Biochemist: The target is the PTS EIIA type-4 domain-containing protein from a Gemmatimonadota bacterium.

Its sequence is: MSDRGGVAPPTAGDRVASTVDAADQGRELPAPARGVVLAHGGLAEALVAAVRQIAGATHDALVAVSHDGEGREELCARAMSELRGPRSLLFTDLPSGGCHLAALIVTRQRPDVPVITGVNLPMLLDFVFNRRLEFDELVPRLAVKGQVAIAGNRPRPQLR

The starting minibinder is: GEIFASMGFSRESLLELIGIVERFIREHERLLAENAGSRHAARHYRKELTGFRKELRAFQALAA

Predicted structure:
Amino acid sequence: MSDRGGVAPPTAGDRVASTVDAADQGRELPAPARGVVLAHGGLAEALVAAVRQIAGATHDALVAVSHDGEGREELCARAMSELRGPRSLLFTDLPSGGCHLAALIVTRQRPDVPVITGVNLPMLLDFVFNRRLEFDELVPRLAVKGQVAIAGNRPRPQLR
Amino acid sequence: GEIFASMGFSRESLLELIGIVERFIREHERLLAENAGSRHAARHYRKELTGFRKELRAFQALAA
Repeated sequence: MSDRGGVAPPTAGDRVASTVDAADQGRELPAPARGVVLAHGGLAEALVAAVRQIAGATHDALVAVSHDGEGREELCARAMSELRGPRSLLFTDLPSGGCHLAALIVTRQRPDVPVITGVNLPMLLDFVFNRRLEFDELVPRLAVKGQVAIAGNRPRPQLR
Repeated sequence: GEIFASMGFSRESLLELIGIVERFIREHERLLAENAGSRHAARHYRKELTGFRKELRAFQALAA
């Protein structure tokens, strides 16, 4: 059965082109991914709360793990305990920080779990709406969404 | 330490983790050098380096 639950076939924009023949494969989406946000201080909770405020109730989509002064081993254990369900994904704040190191350590035990660093609110908003995508598509998409949201205007010239 | 030992890393994983931690150490040594004129920044990066070096020694001991 190519459709999921009677949903109309995806539009051309929702399907990846395939070398499999022109017949519609009816590819089933993966189980929705669980996102674990691993960040310093209160940042993880604040990001998760902001996503819930903007996008609505998403309690099963995201969980916050705060790094609040504990050792790396304890942080790894807490992060590991949140990698539940058929698919999980880690988000971290700083690319060379203690949270990211903990995530990389954990993924040696869970090589099925991708890690994305430099987490921001646009990235997480896109995640909760697209968390059924395959990781090979989802991870690069999220990285781009986070990157393109970063912009700045130079100061306007002022009279001297 | 004890939690890392209980995680049962393969030798291959330990060698990869050693490489990752060495990369983090090099990045923080660079950040320390770039910010040596700030006492606050220098203290921060030295503290981070102490932690990463401890973890490097732990993974090296497990891989031995």

All structures and substitution effects here are computed predictions, not measurements.

How does F24Y/E55N alter the way the binder recognises the target?

Structural biologist: Predicted recognition is essentially unchanged, so the start remains the incumbent. Binder Y24 keeps target S96 and L101, loses L104, and hydrogen-bonds to the P95 backbone. Binder N55 replaces a salt bridge to target R72 with a hydrogen bond. Gains and losses may cancel.

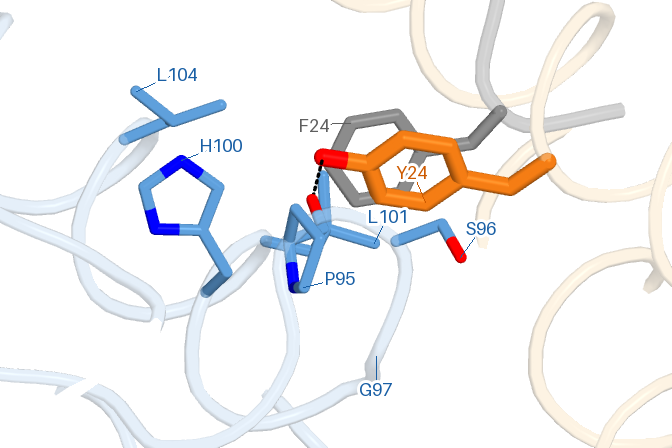
F24Y near target P95, S96, L101 and L104, with the old side chain gray, the new one orange and target residues blue. In every panel, a dashed line is a polar contact in that particular model; a bond that most other predictions lack is treated as absent in the text.

Biochemist: In which direction does I3Y shift affinity?

Structural biologist: Neither; predicted affinity stays about level. In the binder's first helix, tyrosine still rests against target E73 and also reaches A77, but binder F4 loses its backbone hydrogen bond to target E73. The incumbent stays.

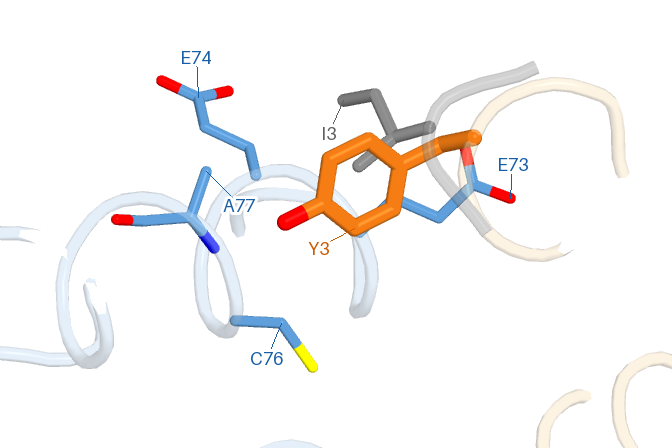
I3Y beside target E73 and A77.

Biochemist: What does F4Q/F9Q mean for target engagement?

Structural biologist: Engagement is predicted to weaken. Binder F4 lies against target R72, E73 and I105, and binder F9, in a loop, against target I105, R108 and Q109. The glutamines only graze the surface. Polar amides probably cover it less well, though the two effects cannot be separated.

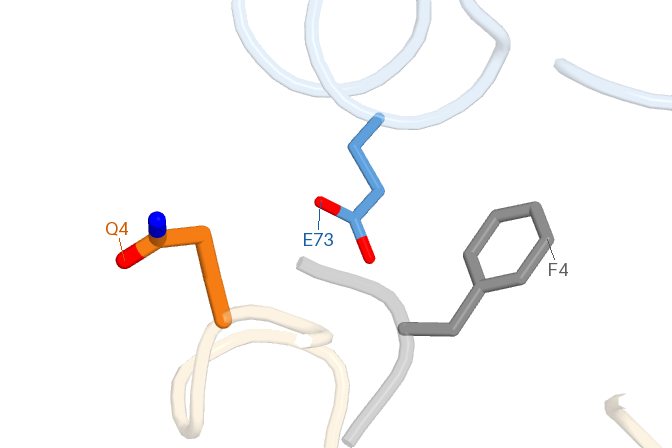
F4Q near target E73, with the old binder laid onto the new pose.

Biochemist: Choose a label for F59I: beneficial, detrimental or neutral.

Structural biologist: Detrimental, by prediction. From the binder's third helix, F59 reaches target I105, whereas isoleucine makes no lasting contact. Binder G1 and F4 also lose their backbone hydrogen bonds to target E73. This position apparently needs reach as well as hydrophobicity.

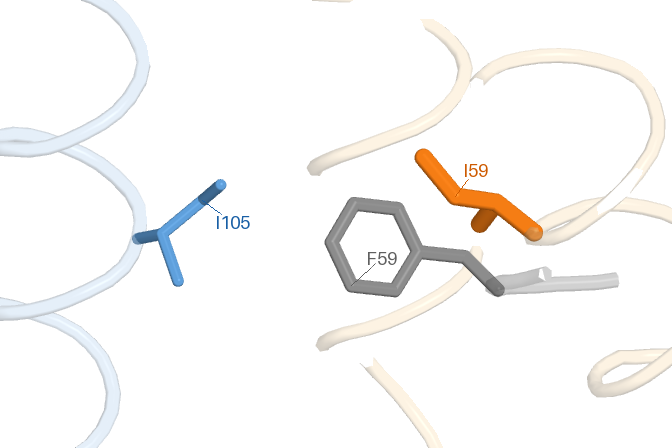
F59I beside target I105.

Biochemist: Would swapping the incumbent for the V21W/H28Q variant improve our hit?

Structural biologist: No, a large setback is predicted. In the binder's second helix, V21 touches target L101 and H28 touches target S96. The variant cannot be placed reliably, so its contacts are unknown. Tryptophan may be too bulky for the valine's space, but H28Q could contribute.

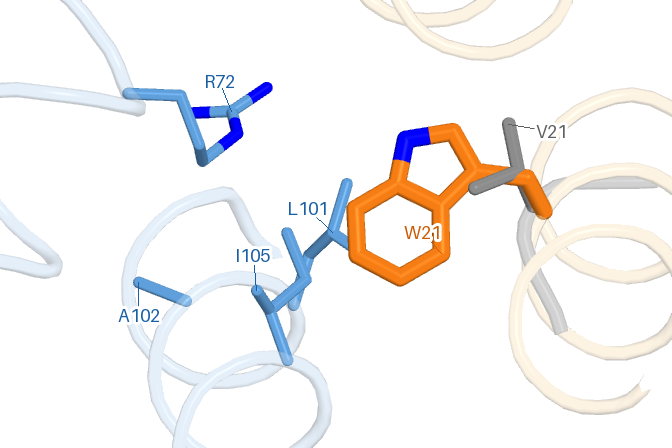
V21W near target R72, L101, A102 and I105, with the variant laid onto the earlier design's pose.

Biochemist: How does E2K affect recognition?

Structural biologist: Modelled recognition is about the same, so the substitution is not kept. Glutamate and lysine alike merely brush target E73 from the binder's first helix, which may be why reversing the charge matters so little.

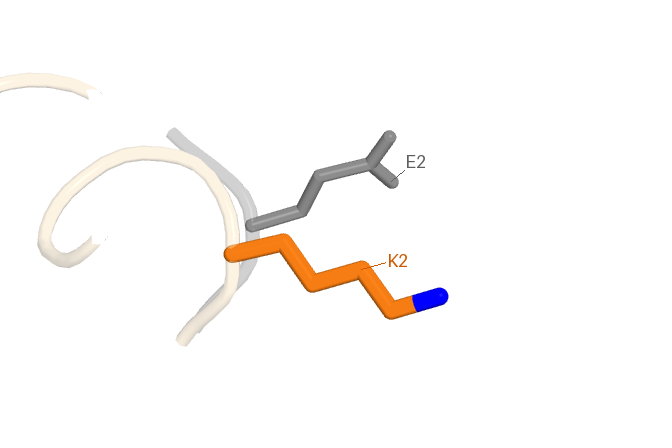
E2K, with no target residue close enough to be drawn.

Biochemist: Which way does G8N/F24V move affinity?

Structural biologist: Downward; affinity is expected to drop. Binder V24 only skims target S96, where phenylalanine covers S96, L101 and L104. In the binder's loop, N8 loses glycine's faint contact with target Q109. The missing ring is a plausible cause, although replacing glycine could also strain the turn.

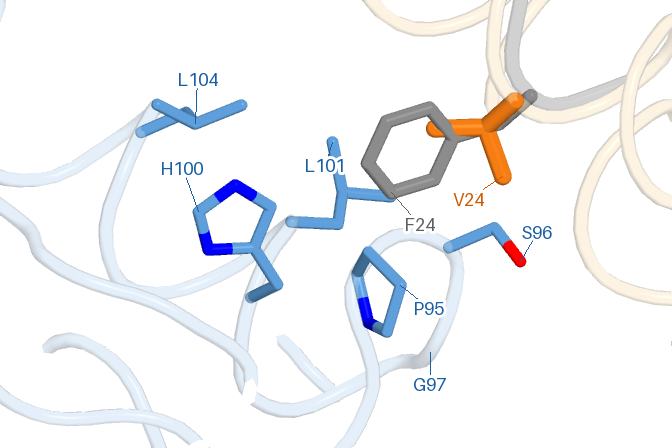
F24V near target S96, L101 and L104.

Biochemist: Predict the consequence of F9L/E27H for engagement.

Structural biologist: Stronger engagement is predicted, and this variant becomes the incumbent. Binder H27, in the second helix, settles against target S96, which glutamate hardly reaches. Binder L9 keeps target R108 but gives up I105 and Q109. Meanwhile binder M7 picks up target I105 and loses its backbone hydrogen bond to Q109. Histidine's ring may fit the target loop better, but neither substitution is tested alone.

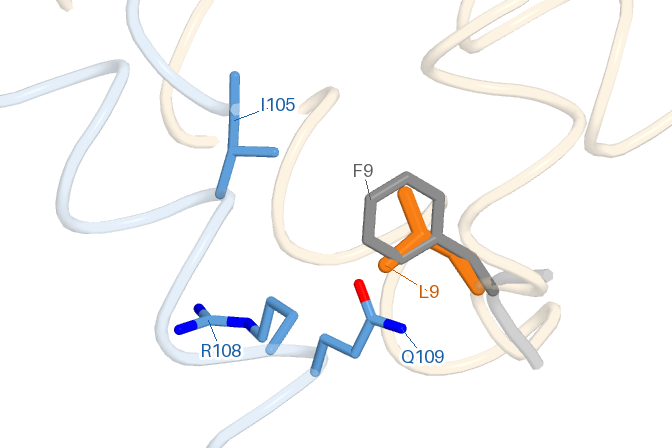
F9L beside target I105, R108 and Q109.

Biochemist: Is F4Q/F52Y beneficial, detrimental or neutral?

Structural biologist: Strongly detrimental in the prediction. In the incumbent, F4 meets target R72, E73 and I105, while F52, in the binder's third helix, meets target L101. No dependable arrangement emerges for the variant. Both variants containing F4Q fare poorly, which casts suspicion on it without clearing the added hydroxyl of binder Y52.

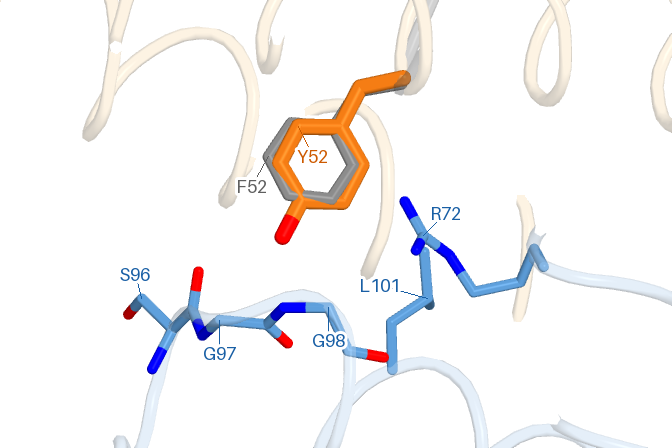
F52Y near target R72, G97, G98 and L101, with the variant laid onto the earlier design's pose.

Biochemist: Would F24S be an improvement on the incumbent?

Structural biologist: No, it is a large predicted setback. Binder F24 lies against target S96 and L101, and with serine the binder's placement becomes uncertain. This substitution stands alone, so it shows that the position matters, probably because a large ring covers nonpolar surface that a small polar group cannot.

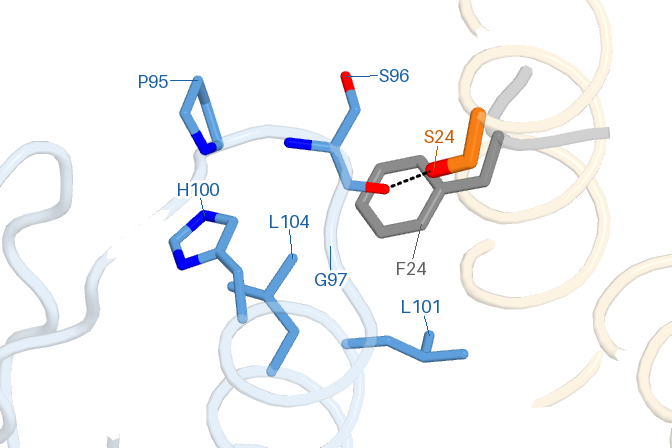
F24S near target S96, L101 and L104.

Biochemist: What does E55W do to recognition?

Structural biologist: Predicted recognition worsens. From the binder's third helix, tryptophan spreads across target R72, C76, L101, A102 and I105. However, the salt bridge to target R72 disappears, as does binder F4's contact with that arginine. The wider coverage apparently fails to repay those losses.

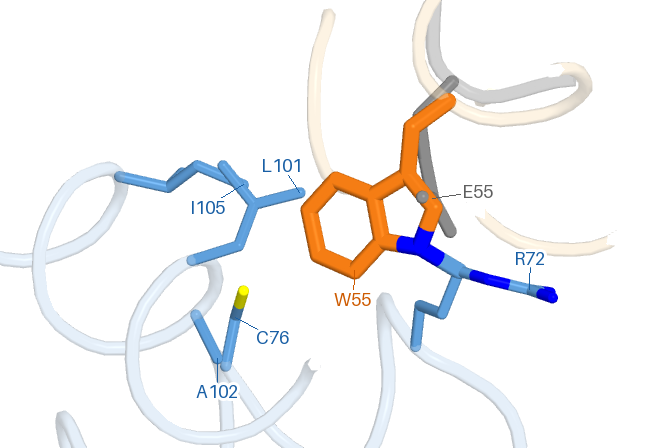
E55W among target R72, C76, L101, A102 and I105.

Biochemist: Predict the direction in which S13E/L17V shifts affinity.

Structural biologist: Sharply downward, as computed. Both sit in the binder's second helix. Binder E13 stays against target R108 and adds a hydrogen bond to Q109, while binder V17 keeps target I105 but loses R108. Binder L9 also leaves that arginine, and binder G1 and I3 leave target E73. Shortening the leucine may unsettle the fit, though S13E could share the blame.

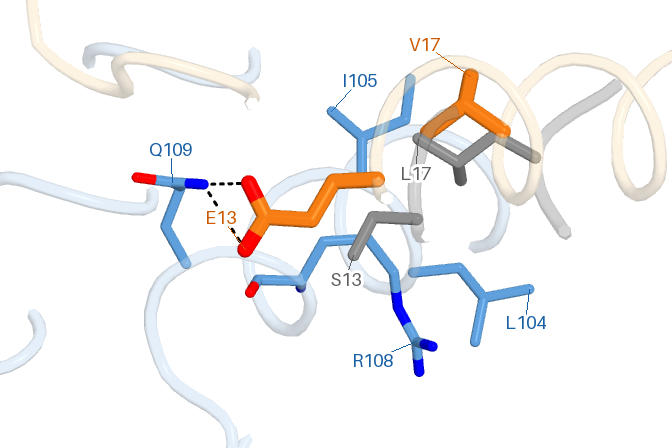
L17V and S13E near target L104, I105, R108 and Q109.

Biochemist: How should engagement respond to L9N/F24N?

Structural biologist: It is predicted to be far weaker. Binder L9 normally touches target R108, and binder F24 touches target S96 and L101; the asparagine variant has no trustworthy placement. That fits a need for the ring at position 24, leaving the effect of L9N unresolved.

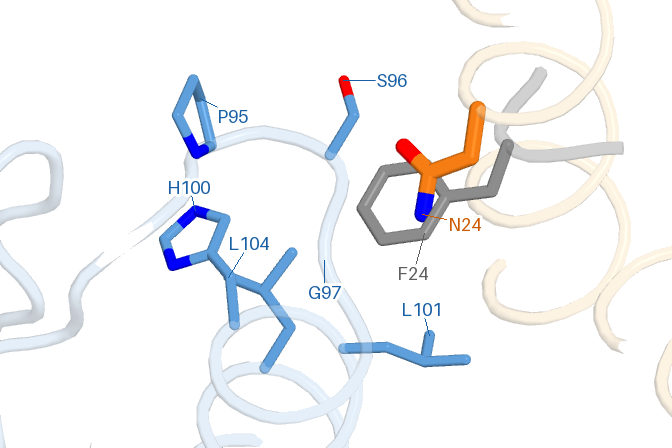
F24N near target S96, L101 and L104.

Biochemist: Which label suits M7Q/S13Q?

Structural biologist: Detrimental, as modelled. Binder M7, in the first helix, leans on target I105 and Q109, whereas glutamine finds no stable partner. Binder Q13 gains a hydrogen bond to the backbone of target R108, but binder G1, I3 and F4 all lose contacts. Methionine's flexible, nonpolar chain may help seat that helix, although its role is not isolated.

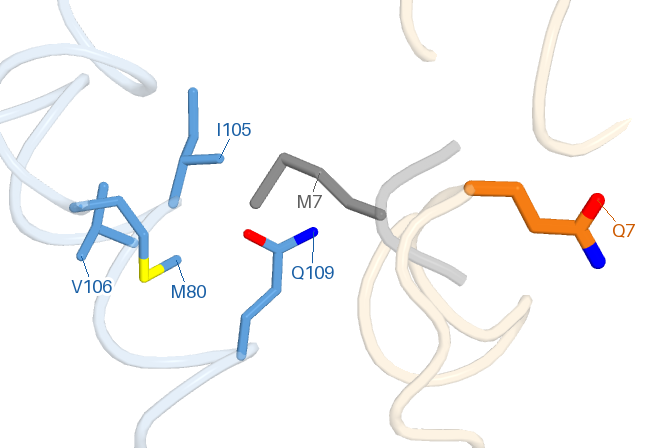
M7Q near target M80, I105, V106 and Q109.

Biochemist: Would trading the incumbent for F52R improve our hit?

Structural biologist: No, the prediction is a setback. Binder R52 gives up phenylalanine's contact with target L101 and brings a positive charge close to R72. Binder E55 also stops nestling against that target arginine. Charge repulsion and lost hydrophobic contact probably both contribute.

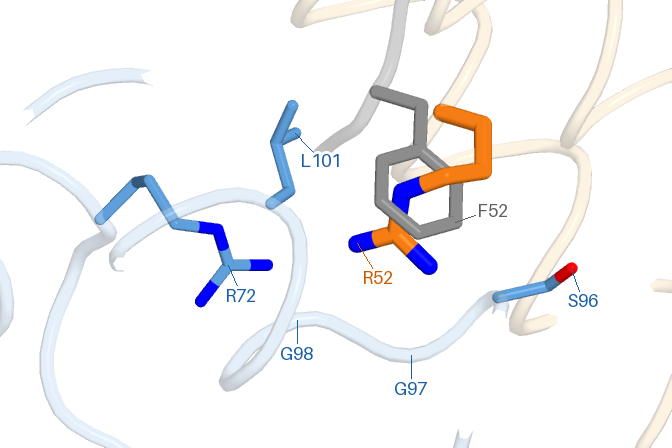
F52R near target R72, G97 and L101.

Biochemist: How does E2Q/F4R alter recognition?

Structural biologist: Recognition is predicted to worsen. Neither new residue holds a target contact. Binder E2 has only a glancing touch on target E73 to lose, whereas binder F4 engages target R72, E73 and I105. Since E2K is neutral, the lost phenylalanine is the likelier cause.

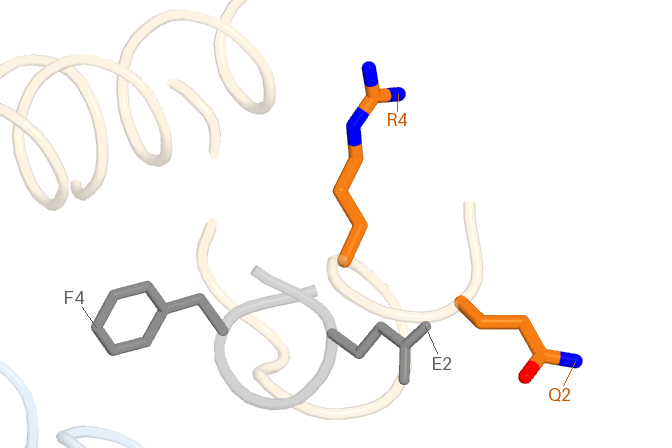
F4R and E2Q, with the old binder laid onto the new pose and no target residue close enough to be drawn.

Biochemist: Where does I20D/E55W take affinity?

Structural biologist: Downward, according to the prediction. Binder D20, in the second helix, keeps isoleucine's contact with target L104 and adds a salt bridge to R108. Binder W55 again exchanges its salt bridge to target R72 for broader coverage. E55W is unfavorable alone, so I20D evidently does not rescue it, but its own effect is unclear.

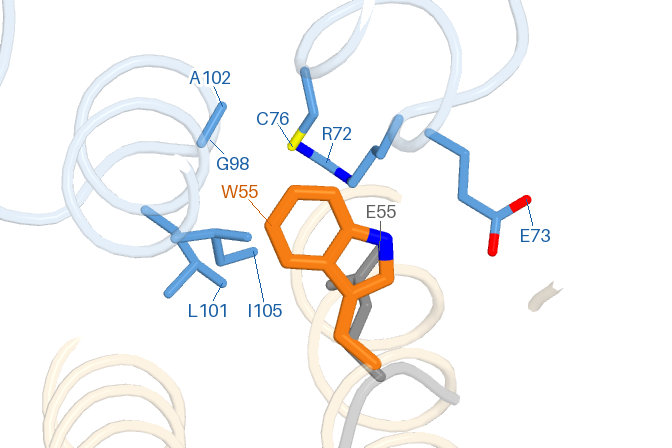
E55W near target R72, C76, L101 and I105.

Biochemist: What consequence does E55D have for engagement?

Structural biologist: Engagement is expected to strengthen, and this variant becomes the incumbent. Binder D55 preserves the salt bridge to target R72 and also touches L101, while binder F52 gains target G97. The shorter side chain may hold the same charge in a snugger fit.

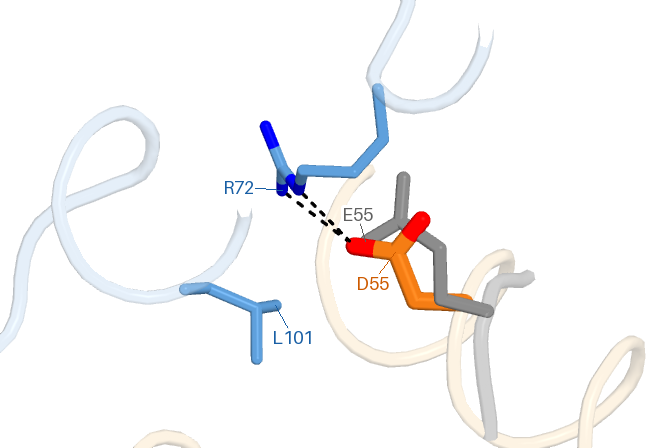
E55D beside target R72 and L101.

Biochemist: Would you call I3Y/S13T beneficial, detrimental or neutral?

Structural biologist: Neutral, by prediction, so the incumbent stays. Binder Y3 extends beyond target E73 to C76 and A77, binder T13 meets target R108 as serine does, and binder F52 loses target G97. Again, extra contact at position 3 brings no clear gain.

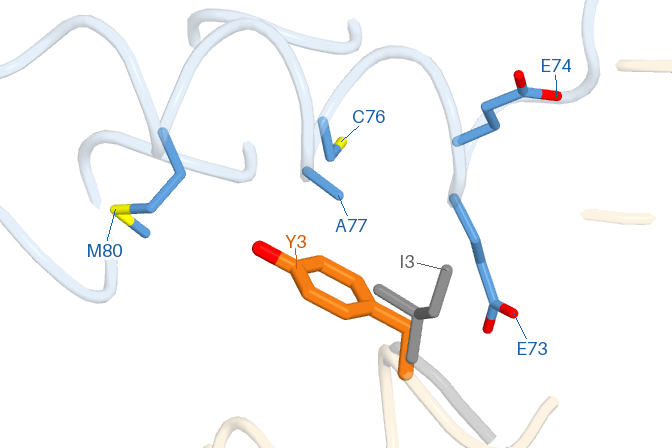
I3Y near target E73, C76 and A77.

Biochemist: Which design is best overall?

Structural biologist: The one carrying F9L/E27H/E55D. It is predicted to be far better than the start, with a confidently modelled interface.

Its sequence is: GEIFASMGLSRESLLELIGIVERFIRHHERLLAENAGSRHAARHYRKELTGFRKDLRAFQALAA

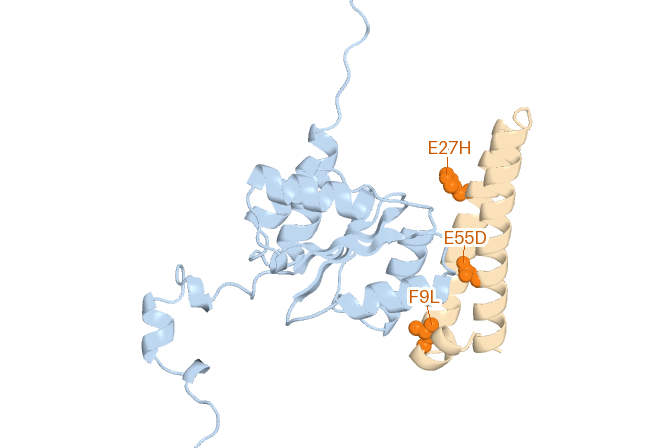
The whole final complex, with the target pale blue, the binder pale orange and side chains that differ from the start as orange spheres.

Biochemist: What does this target want from a binder?

Structural biologist: The predictions favor hydrophobic cover over target L101, L104 and I105. Single substitutions support phenylalanine at binder positions 24, 52 and 59, although tyrosine may serve at 24. Paired substitutions suggest keeping binder F4, M7 and L17 as well, all against target I105. Binder I20 covers target L104.

Around that patch, they favor an acid at binder position 55 facing target R72, with aspartate preferred to glutamate. Binder L9 and H27 are favored as a pair, meeting target R108 and S96 respectively. Binder E16 forms a salt bridge with target R108, though its importance is untested, and binder positions 2 and 3 tolerate some change.

They disfavor small or polar replacements for the central hydrophobic residues, a positive charge at binder position 52 beside target R72, and tryptophan at binder position 55 or possibly 21. Touching more of this target does not by itself improve predicted binding.